# A nanobody loop along the edge of an HMA domain

The target is an HMA domain-containing protein from Corynebacterium, possibly just one domain of it, and the binder is a 123-residue nanobody.

Target: MQKTYTLHGTLNDFSRENLITQVSELPGMQGAELAQSEKASNEWTLEVTGELISDEWIEGTVESAGLVVNEDD

Starting design: QVQLVESGGGLAKPGGSLRLSCVATGTFFSIVRAGWYRQAPGKDRELVAEIRSDGSTAYADSVKGRFTISRDDAKNAVYLQMSDLKSEDTAVYYCNIIALFTSPTTVRIRHYWGQGTRVTVSS

Predicted starting complex, target first:
Amino acid sequence: MQKTYTLHGTLNDFSRENLITQVSELPGMQGAELAQSEKASNEWTLEVTGELISDEWIEGTVESAGLVVNEDD
Amino acid sequence: QVQLVESGGGLAKPGGSLRLSCVATGTFFSIVRAGWYRQAPGKDRELVAEIRSDGSTAYADSVKGRFTISRDDAKNAVYLQMSDLKSEDTAVYYCNIIALFTSPTTVRIRHYWGQGTRVTVSS
Repeated sequence: MQKTYTLHGTLNDFSRENLITQVSELPGMQGAELAQSEKASNEWTLEVTGELISDEWIEGTVESAGLVVNEDD
Repeated sequence: QVQLVESGGGLAKPGGSLRLSCVATGTFFSIVRAGWYRQAPGKDRELVAEIRSDGSTAYADSVKGRFTISRDDAKNAVYLQMSDLKSEDTAVYYCNIIALFTSPTTVRIRHYWGQGTRVTVSS
């Protein structure tokens, strides 16, 4: 199972590594990737892979790192 | 791409010792967390030992004082020194590695598992 989230906010090298590590440690996670947008320096794409993916847990972890999840359907 | 090579399992007598090795091959990653899990016939997989990038460790109560986990970051290797082996240590042992890959614009985490190495302790 794979999901992608668009995030807004500022991260440095340390905080982006910390965020991705925290996401990867959530129950059911098998991997995660965080990429900075080429279009905007404060926009990020978070891609997660796992057996179970909880939007609530992912969004909570992202928000604890000071980012905003911008996933409008 | 990372590949795990496990070794060091086999047959031991009670009171004996074995050293399990897990070498992660590939380039340009760091190990955030590594550990050994085991699964005996008819039982659930259980954590045996883990070690984090800051050197902190955790052990199952059943192995404390007998097993030691260590890592060698230069070789991307994780070891489990097993001493004073008992018949209840008989299981398949699995290496687990959480690897971090970093580039200027992207960070990536991947979980890797070994195929397992069998340890049998019998007289």

The starting design lays its CDR3 along a target strand running from Q30 to Q36, with binder residues T105, V107, I109 and H111 pairing backbone to backbone. Beside that strand is a target helix. The binder's V107 and I109 rest on its I20, L100 leans on its E17, and the backbone of S103 and P104 hydrogen bonds to its R16. Salt bridges link the binder's R52 to the target's E25, and the binder's R108 to the target's E33.

Nothing here is measured: the structures are predicted, and every change in binding is a computational model's assessment of them. Numbering is sequential along each chain, with no antibody scheme. Mutations are always in the binder, and each mutant is compared with its parent, the best design so far.

## The CDR3 strand and tip

The first mutant changes R to K at position 110. Against the target, it is predicted to perform on a par with the parent. The arginine only grazes the target's Q30, G31 and E33, and lysine keeps the charge while still brushing Q30 and G31. Little seems to depend on the difference, and the parent stays.

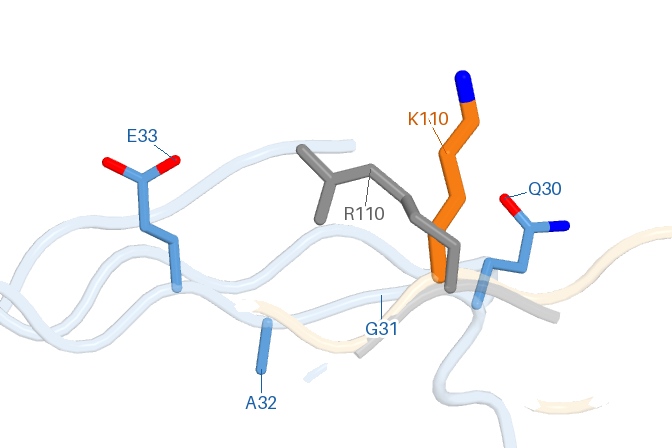
R to K at position 110 near the target's Q30, G31, A32 and E33, with the old side chain gray, the new one orange and target residues blue. The close-ups each come from a single predicted structure, whose polar contacts are dashed; some don't hold up in repeat predictions, and the text doesn't count them.

Next come S to V at position 56 and S to T at position 103. Set against the parent, this mutant is a weaker predicted binder. Position 56, in CDR2, has no lasting target contact either way, and T103 keeps the backbone hydrogen bond to the target's R16. Elsewhere, the binder's R33 replaces R52 as the partner of the target's E25, and H111 loses its bond to the target's S24 backbone. Neither mutation obviously explains those shifts.

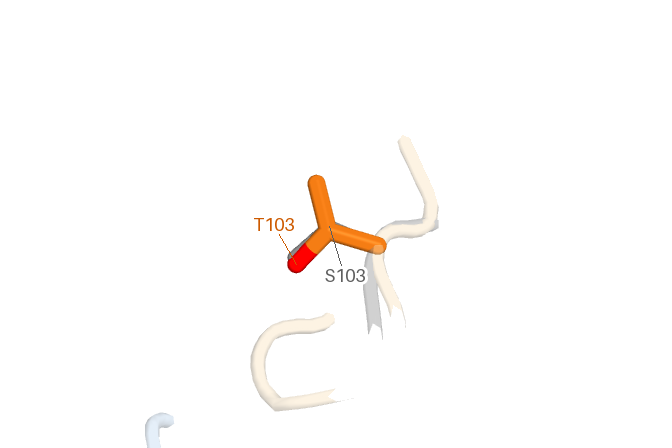
S to T at position 103, with no target residue close enough to draw.

Once L to H at position 100 and T to Q at position 105 are made, the modelled interaction is undermined. H100 adds a hydrogen bond to the target's E17, and Q105 still pairs with the target's Q36. However, the binder's S103 and P104 both let go of the target's R16. The loop tip may sit less well, though either mutation could be responsible.

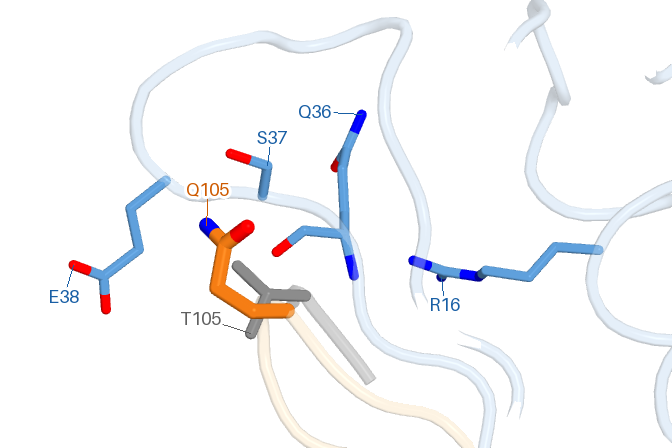
T to Q at position 105, with the target's R16, Q36, S37 and E38.

With V to W at position 107, the computed performance matches the parent's. Valine lies against the target's R16, I20 and L34. Tryptophan keeps the backbone bond to L34 and trades I20 for the target's W44, while the binder's V32 picks up the target's T21. The tip's bonds to R16 disappear, so gains and losses plausibly cancel. Valine is retained.

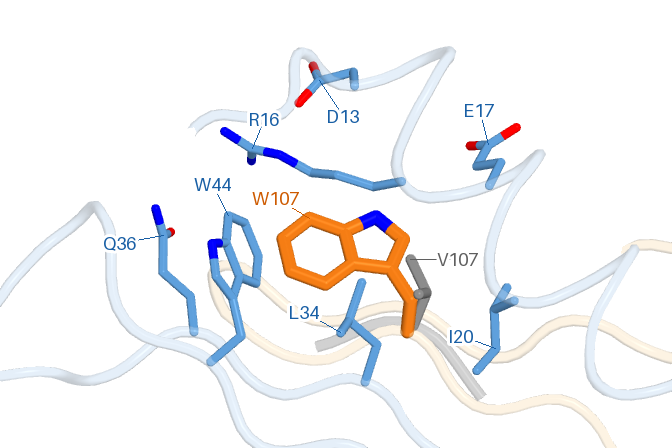
V to W at position 107 among the target's R16, E17, I20, L34 and W44.

The mutant with S to N at position 103 and T to D at position 105 is expected to bind more weakly than the parent. N103 gives up the backbone bond to the target's R16, while D105 still pairs with the target's Q36. The binder's R33 gains a salt bridge to the target's E25, apparently without making up the loss. Aspartate near an already acidic target may also contribute.

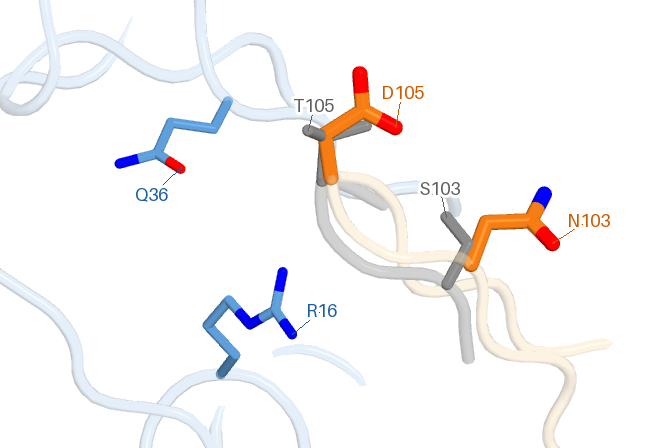
S to N at position 103 and T to D at position 105, with the target's R16 and Q36.

## Facing the helix

Changing R to N at position 33 and L to N at position 100 severely undermines the predicted interaction. In the parent, the binder's R33, in CDR1, just reaches the target's E25, and L100 rests on its E17. The mutant cannot be placed reliably, so there are no new contacts to read. It loses both a positive charge and a nonpolar side chain, and their effects cannot be separated.

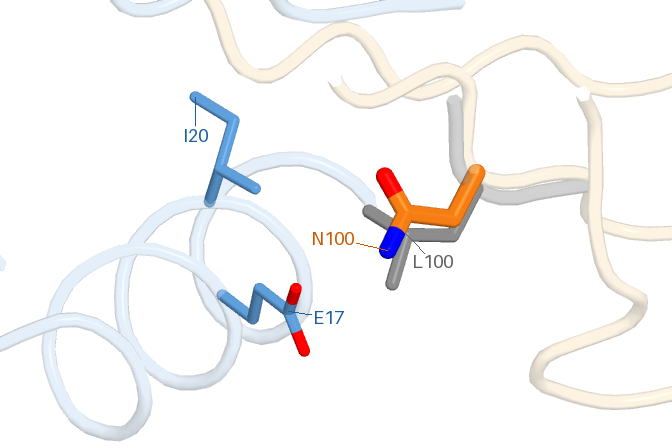
L to N at position 100, with the target's E17 and I20.

The mutant carrying L to P at position 100 and T to S at position 105 is predicted to perform far worse than the parent. How it would sit is uncertain. Proline restricts the backbone and replaces the leucine against the target's E17, while serine is less inclined than threonine to form a strand where position 105 meets the target's Q36. Either could unsettle the loop.

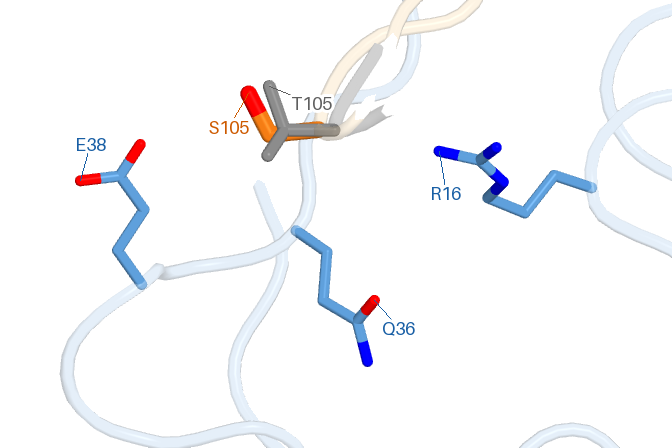
T to S at position 105, with the target's R16, Q36 and E38.

With I to D at position 109 alone, the mutant is a much weaker binder in the model. Isoleucine covers the target's I20, T21 and S24 while its backbone pairs with the target's A32. The aspartate version has no trustworthy binding mode. Burying a charge against this partly nonpolar patch is the likely cost.

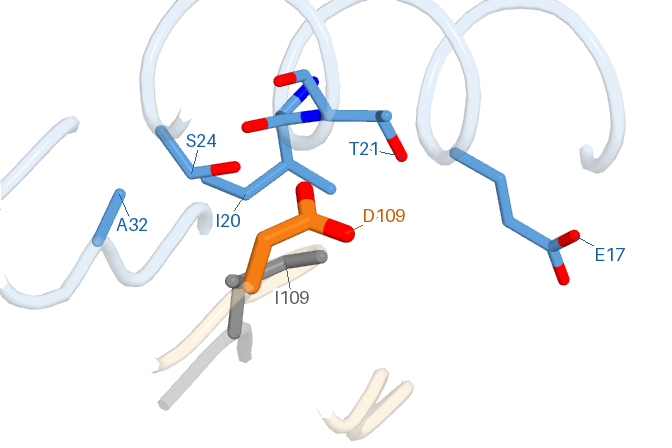
I to D at position 109, overlaid on the parent's pose, with the target's I20, T21, S24 and A32.

## The Q30 end of the strand and its surroundings

Once H to F at position 111 is made, the predicted interaction is strengthened. Histidine hydrogen bonds to the backbone of the target's S24 and Q30. Phenylalanine gives up those bonds but spreads across the target's S24, M29, Q30 and G31, a surface that seems to suit a flat, nonpolar ring. The binder's R33 now bonds to the S24 backbone and forms a salt bridge with the target's E25, although I109 slips off the target's T21. This mutant becomes the parent.

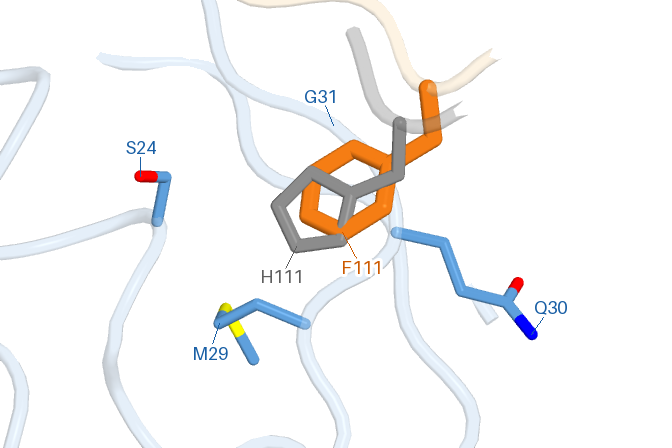
H to F at position 111, with the target's S24, M29, Q30 and G31.

The next mutant combines D to S at position 54 with I to V at position 109, and its computed performance is far below the parent's. Position 54, in CDR2, stays clear of the target, and V109 keeps isoleucine's contacts with the target's I20, S24 and A32. The binder's R33 and S103 lose their bonds to the target's S24 backbone and R16, respectively. The contacts at the mutated sites do not explain so large a drop.

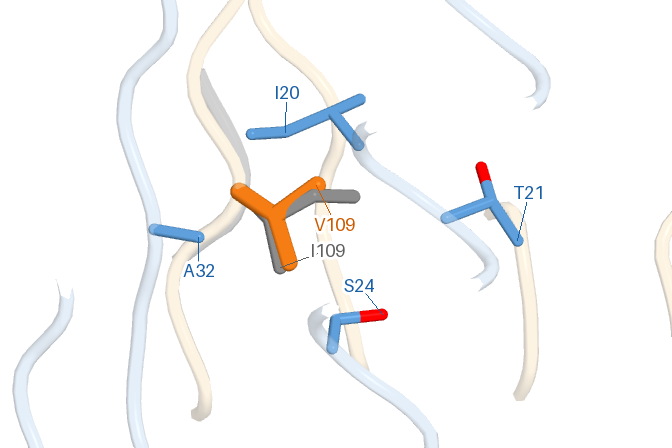
I to V at position 109, with the target's I20, T21, S24 and A32.

With V to G at position 107 and F to Q at position 111, the mutant is predicted to be a far weaker binder. Glycine keeps the backbone bond to the target's L34 but has no side chain to cover R16, I20 and L34, and glutamine only skims the target's Q30. The binder shifts, losing its R33 and R52 salt bridges to the target's E25 and its L100 contact with E17. Removing nonpolar bulk from both ends of the strand probably loosens it.

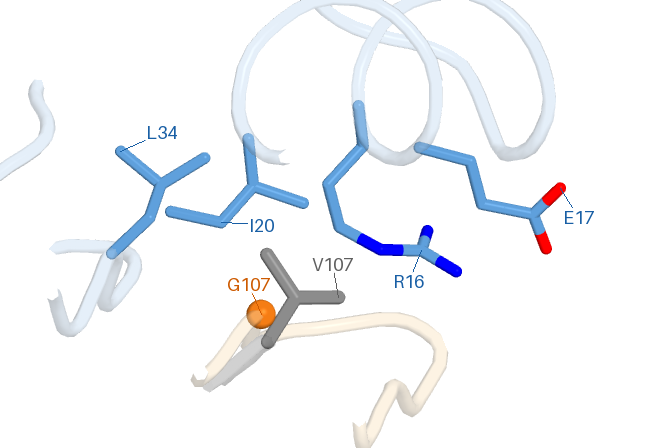
V to G at position 107, with the target's R16, E17, I20 and L34.

Making T to S at position 106 and F to L at position 111 sharply weakens the modelled interaction. Serine keeps the target's A35 but loses its E33. Leucine pairs with and rests on the target's Q30, leaving S24 and M29 uncovered. The binder's I109 gains packing on the target's G31 and A32, but the binder's R33 releases S24 and E25. The missing ring is a plausible cause, though not an isolated one.

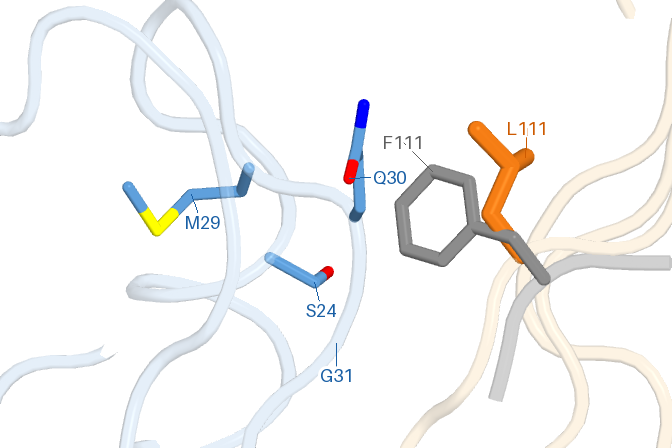
F to L at position 111, with the target's S24, M29, Q30 and G31.

## Along the length of CDR3

With T to V at position 102 and R to Q at position 110, the mutant is predicted to outperform the parent. Valine, shaped like threonine but lacking its hydroxyl, swaps a hydrogen bond to the target's E17 for packing against it. Q110 lightly touches the target's Q30, giving up the salt bridge that R110 makes to the target's E33 in this parent. The binder's R108 loses its bridge too, while F111 trades contact with the target's G31 for a backbone bond to Q30. Those salt bridges appear dispensable, though neither mutation can take sole credit. Both are carried forward.

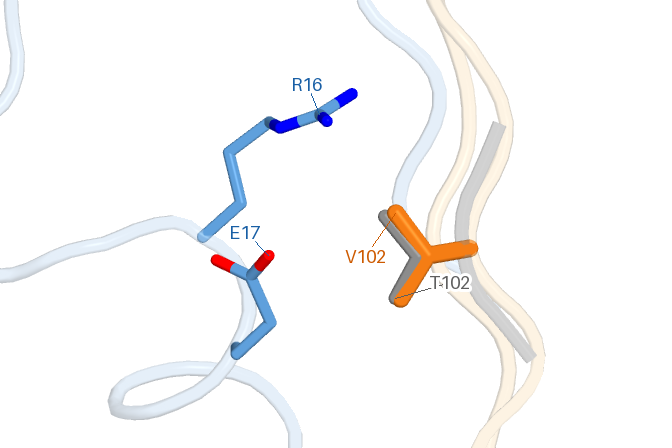
T to V at position 102, with the target's R16 and E17.

The mutant with I to V at both position 98 and position 109 is a stronger predicted binder than its parent. V98 brushes the target's S24, where isoleucine had no lasting contact. V109 keeps the target's I20 and S24 and now packs against A32 as well as pairing with it, perhaps letting the strand settle closer. The same mutation at 109 fared badly alongside serine at 54, so its value may depend on its surroundings. Both valines join the parent.

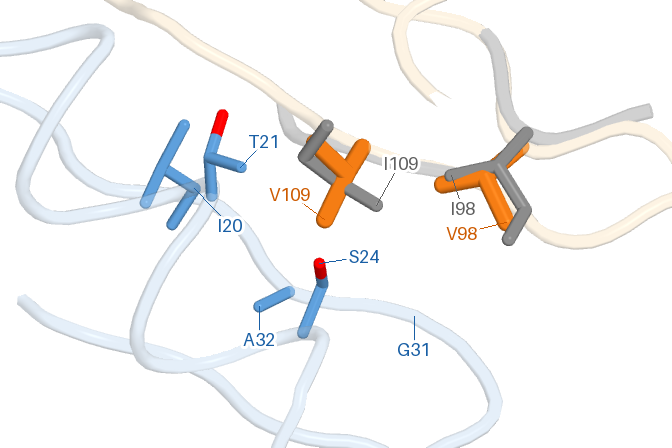
I to V at positions 98 and 109, with the target's I20, T21, S24, G31 and A32.

## Around the target's S24 and E25

Once R to E at position 33 and F to I at position 111 are made, the computed interaction is badly undermined. The binder's R33 bonds to both the side chain and backbone of the target's S24 and forms a salt bridge with its E25. Glutamate instead puts a negative charge beside E25, which should repel it. Isoleucine holds the target's Q30 but not S24 or M29, and the binder's V109 stops packing on the target's A32. Both mutations may contribute.

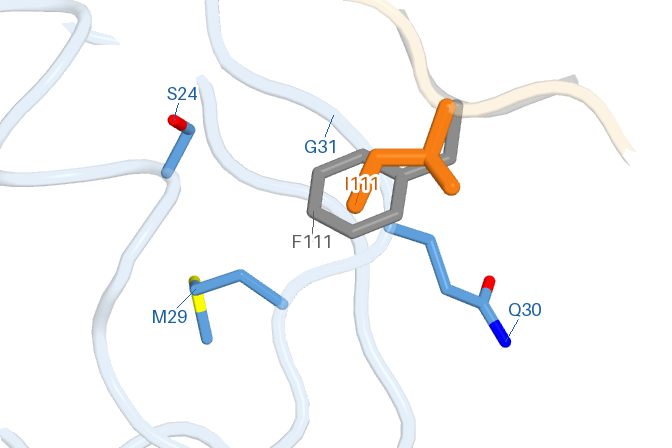
F to I at position 111, with the target's S24, M29, Q30 and G31.

With R to L at position 33 and S to V at position 56, predicted performance falls far short of the parent's. Leucine cannot replace arginine's polar bonds to the target's S24 and E25 and makes no lasting contact, nor does either residue at 56. The binder's V109 again loses packing on the target's A32. Losing arginine is the more visible cause, but valine at 56 also appeared in an earlier unfavorable pair.

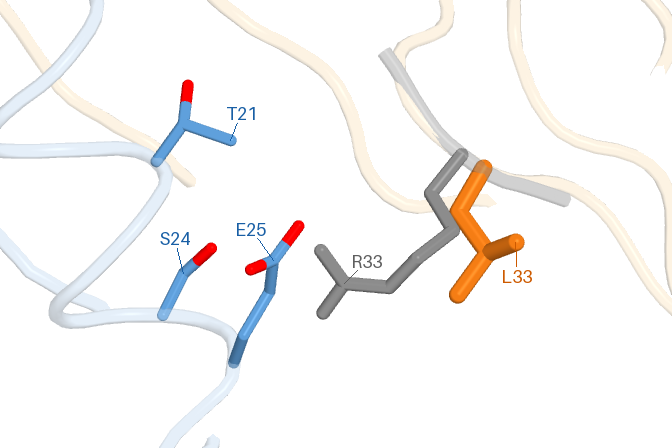
R to L at position 33, with the target's T21, S24 and E25.

Changing only F to Q at position 111 gives a weaker binder in the model. Glutamine keeps the contacts with the target's Q30 and adds a hydrogen bond to its M29 backbone, while the binder's R33 gains packing on the target's E25. Yet the ring's coverage of S24 and M29 is gone, which suggests that it is worth more than the new bond. The drop is smaller than with glycine at 107 as well, though that was in a different parent.

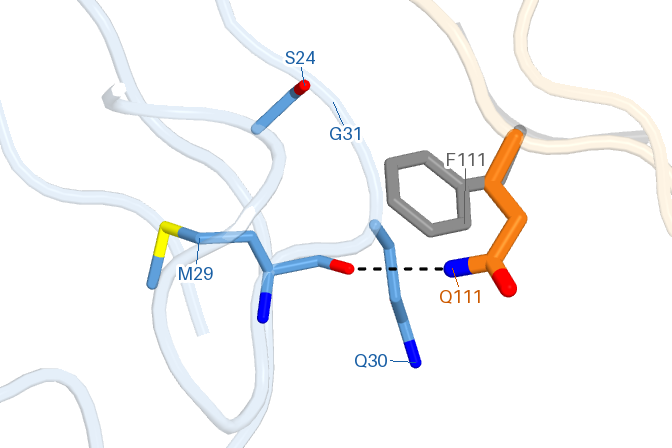
F to Q at position 111, with the target's S24, M29, Q30 and G31.

Making T to M at position 106 and F to W at position 111 greatly weakens the predicted interaction. Methionine extends from the target's E33 to A35, and the binder's R108 regains its salt bridge to E33. Tryptophan keeps only the target's Q30, losing S24 and M29, and the binder's R33 loses its bond to the S24 side chain. The larger ring may not fit where phenylalanine does, although methionine's role is unresolved.

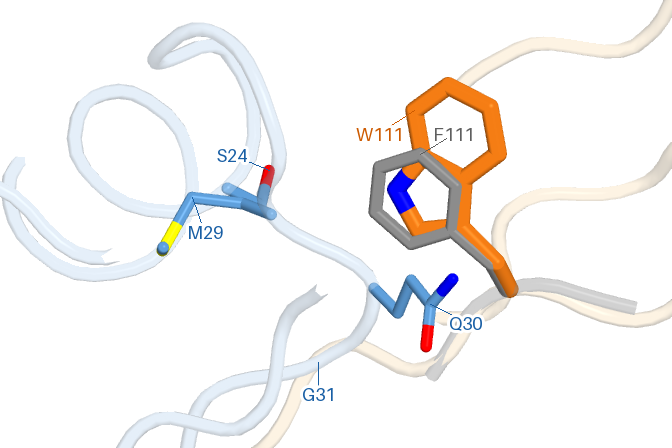
F to W at position 111, with the target's S24, M29, Q30 and G31.

## What this target wants

The best design overall carries I to V at positions 98 and 109, T to V at position 102, R to Q at position 110 and H to F at position 111. It is predicted to bind far better than the starting design, with a confidently modelled interface.

Final design: QVQLVESGGGLAKPGGSLRLSCVATGTFFSIVRAGWYRQAPGKDRELVAEIRSDGSTAYADSVKGRFTISRDDAKNAVYLQMSDLKSEDTAVYYCNIVALFVSPTTVRVQFYWGQGTRVTVSS

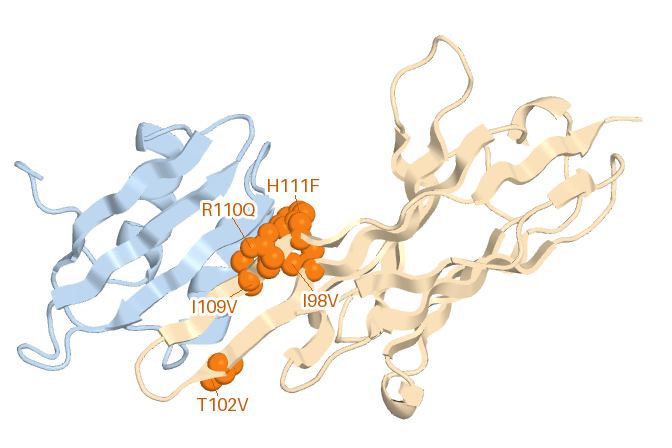
The final complex, with the target pale blue, the binder pale orange and side chains that differ from the start as orange spheres.

The predictions favor a CDR3 that pairs with the target's Q30 to Q36 strand and turns nonpolar side chains toward the helix. Binder position 107 takes valine or tryptophan against the target's R16 and L34. Position 109 takes isoleucine or valine, depending on context, against the target's I20 and S24. At 111, phenylalanine is the only residue tried that packs on both the target's S24 and M29, and it beats histidine and glutamine in direct comparisons.

Around that core, the favored design has the binder's L100 and V102 on the target's E17, an S103 and P104 backbone that holds the target's R16, and arginines at binder positions 33 and 52 facing the target's E25. Salt bridges to the target's E33 seem optional.

The clearest things to avoid are aspartate at binder position 109 and giving up the phenylalanine at 111. With less certainty, since they came in pairs, the predictions also disfavor glycine at 107, replacing the binder's R33, and the mutations tried at 100, 103, 105 and 106.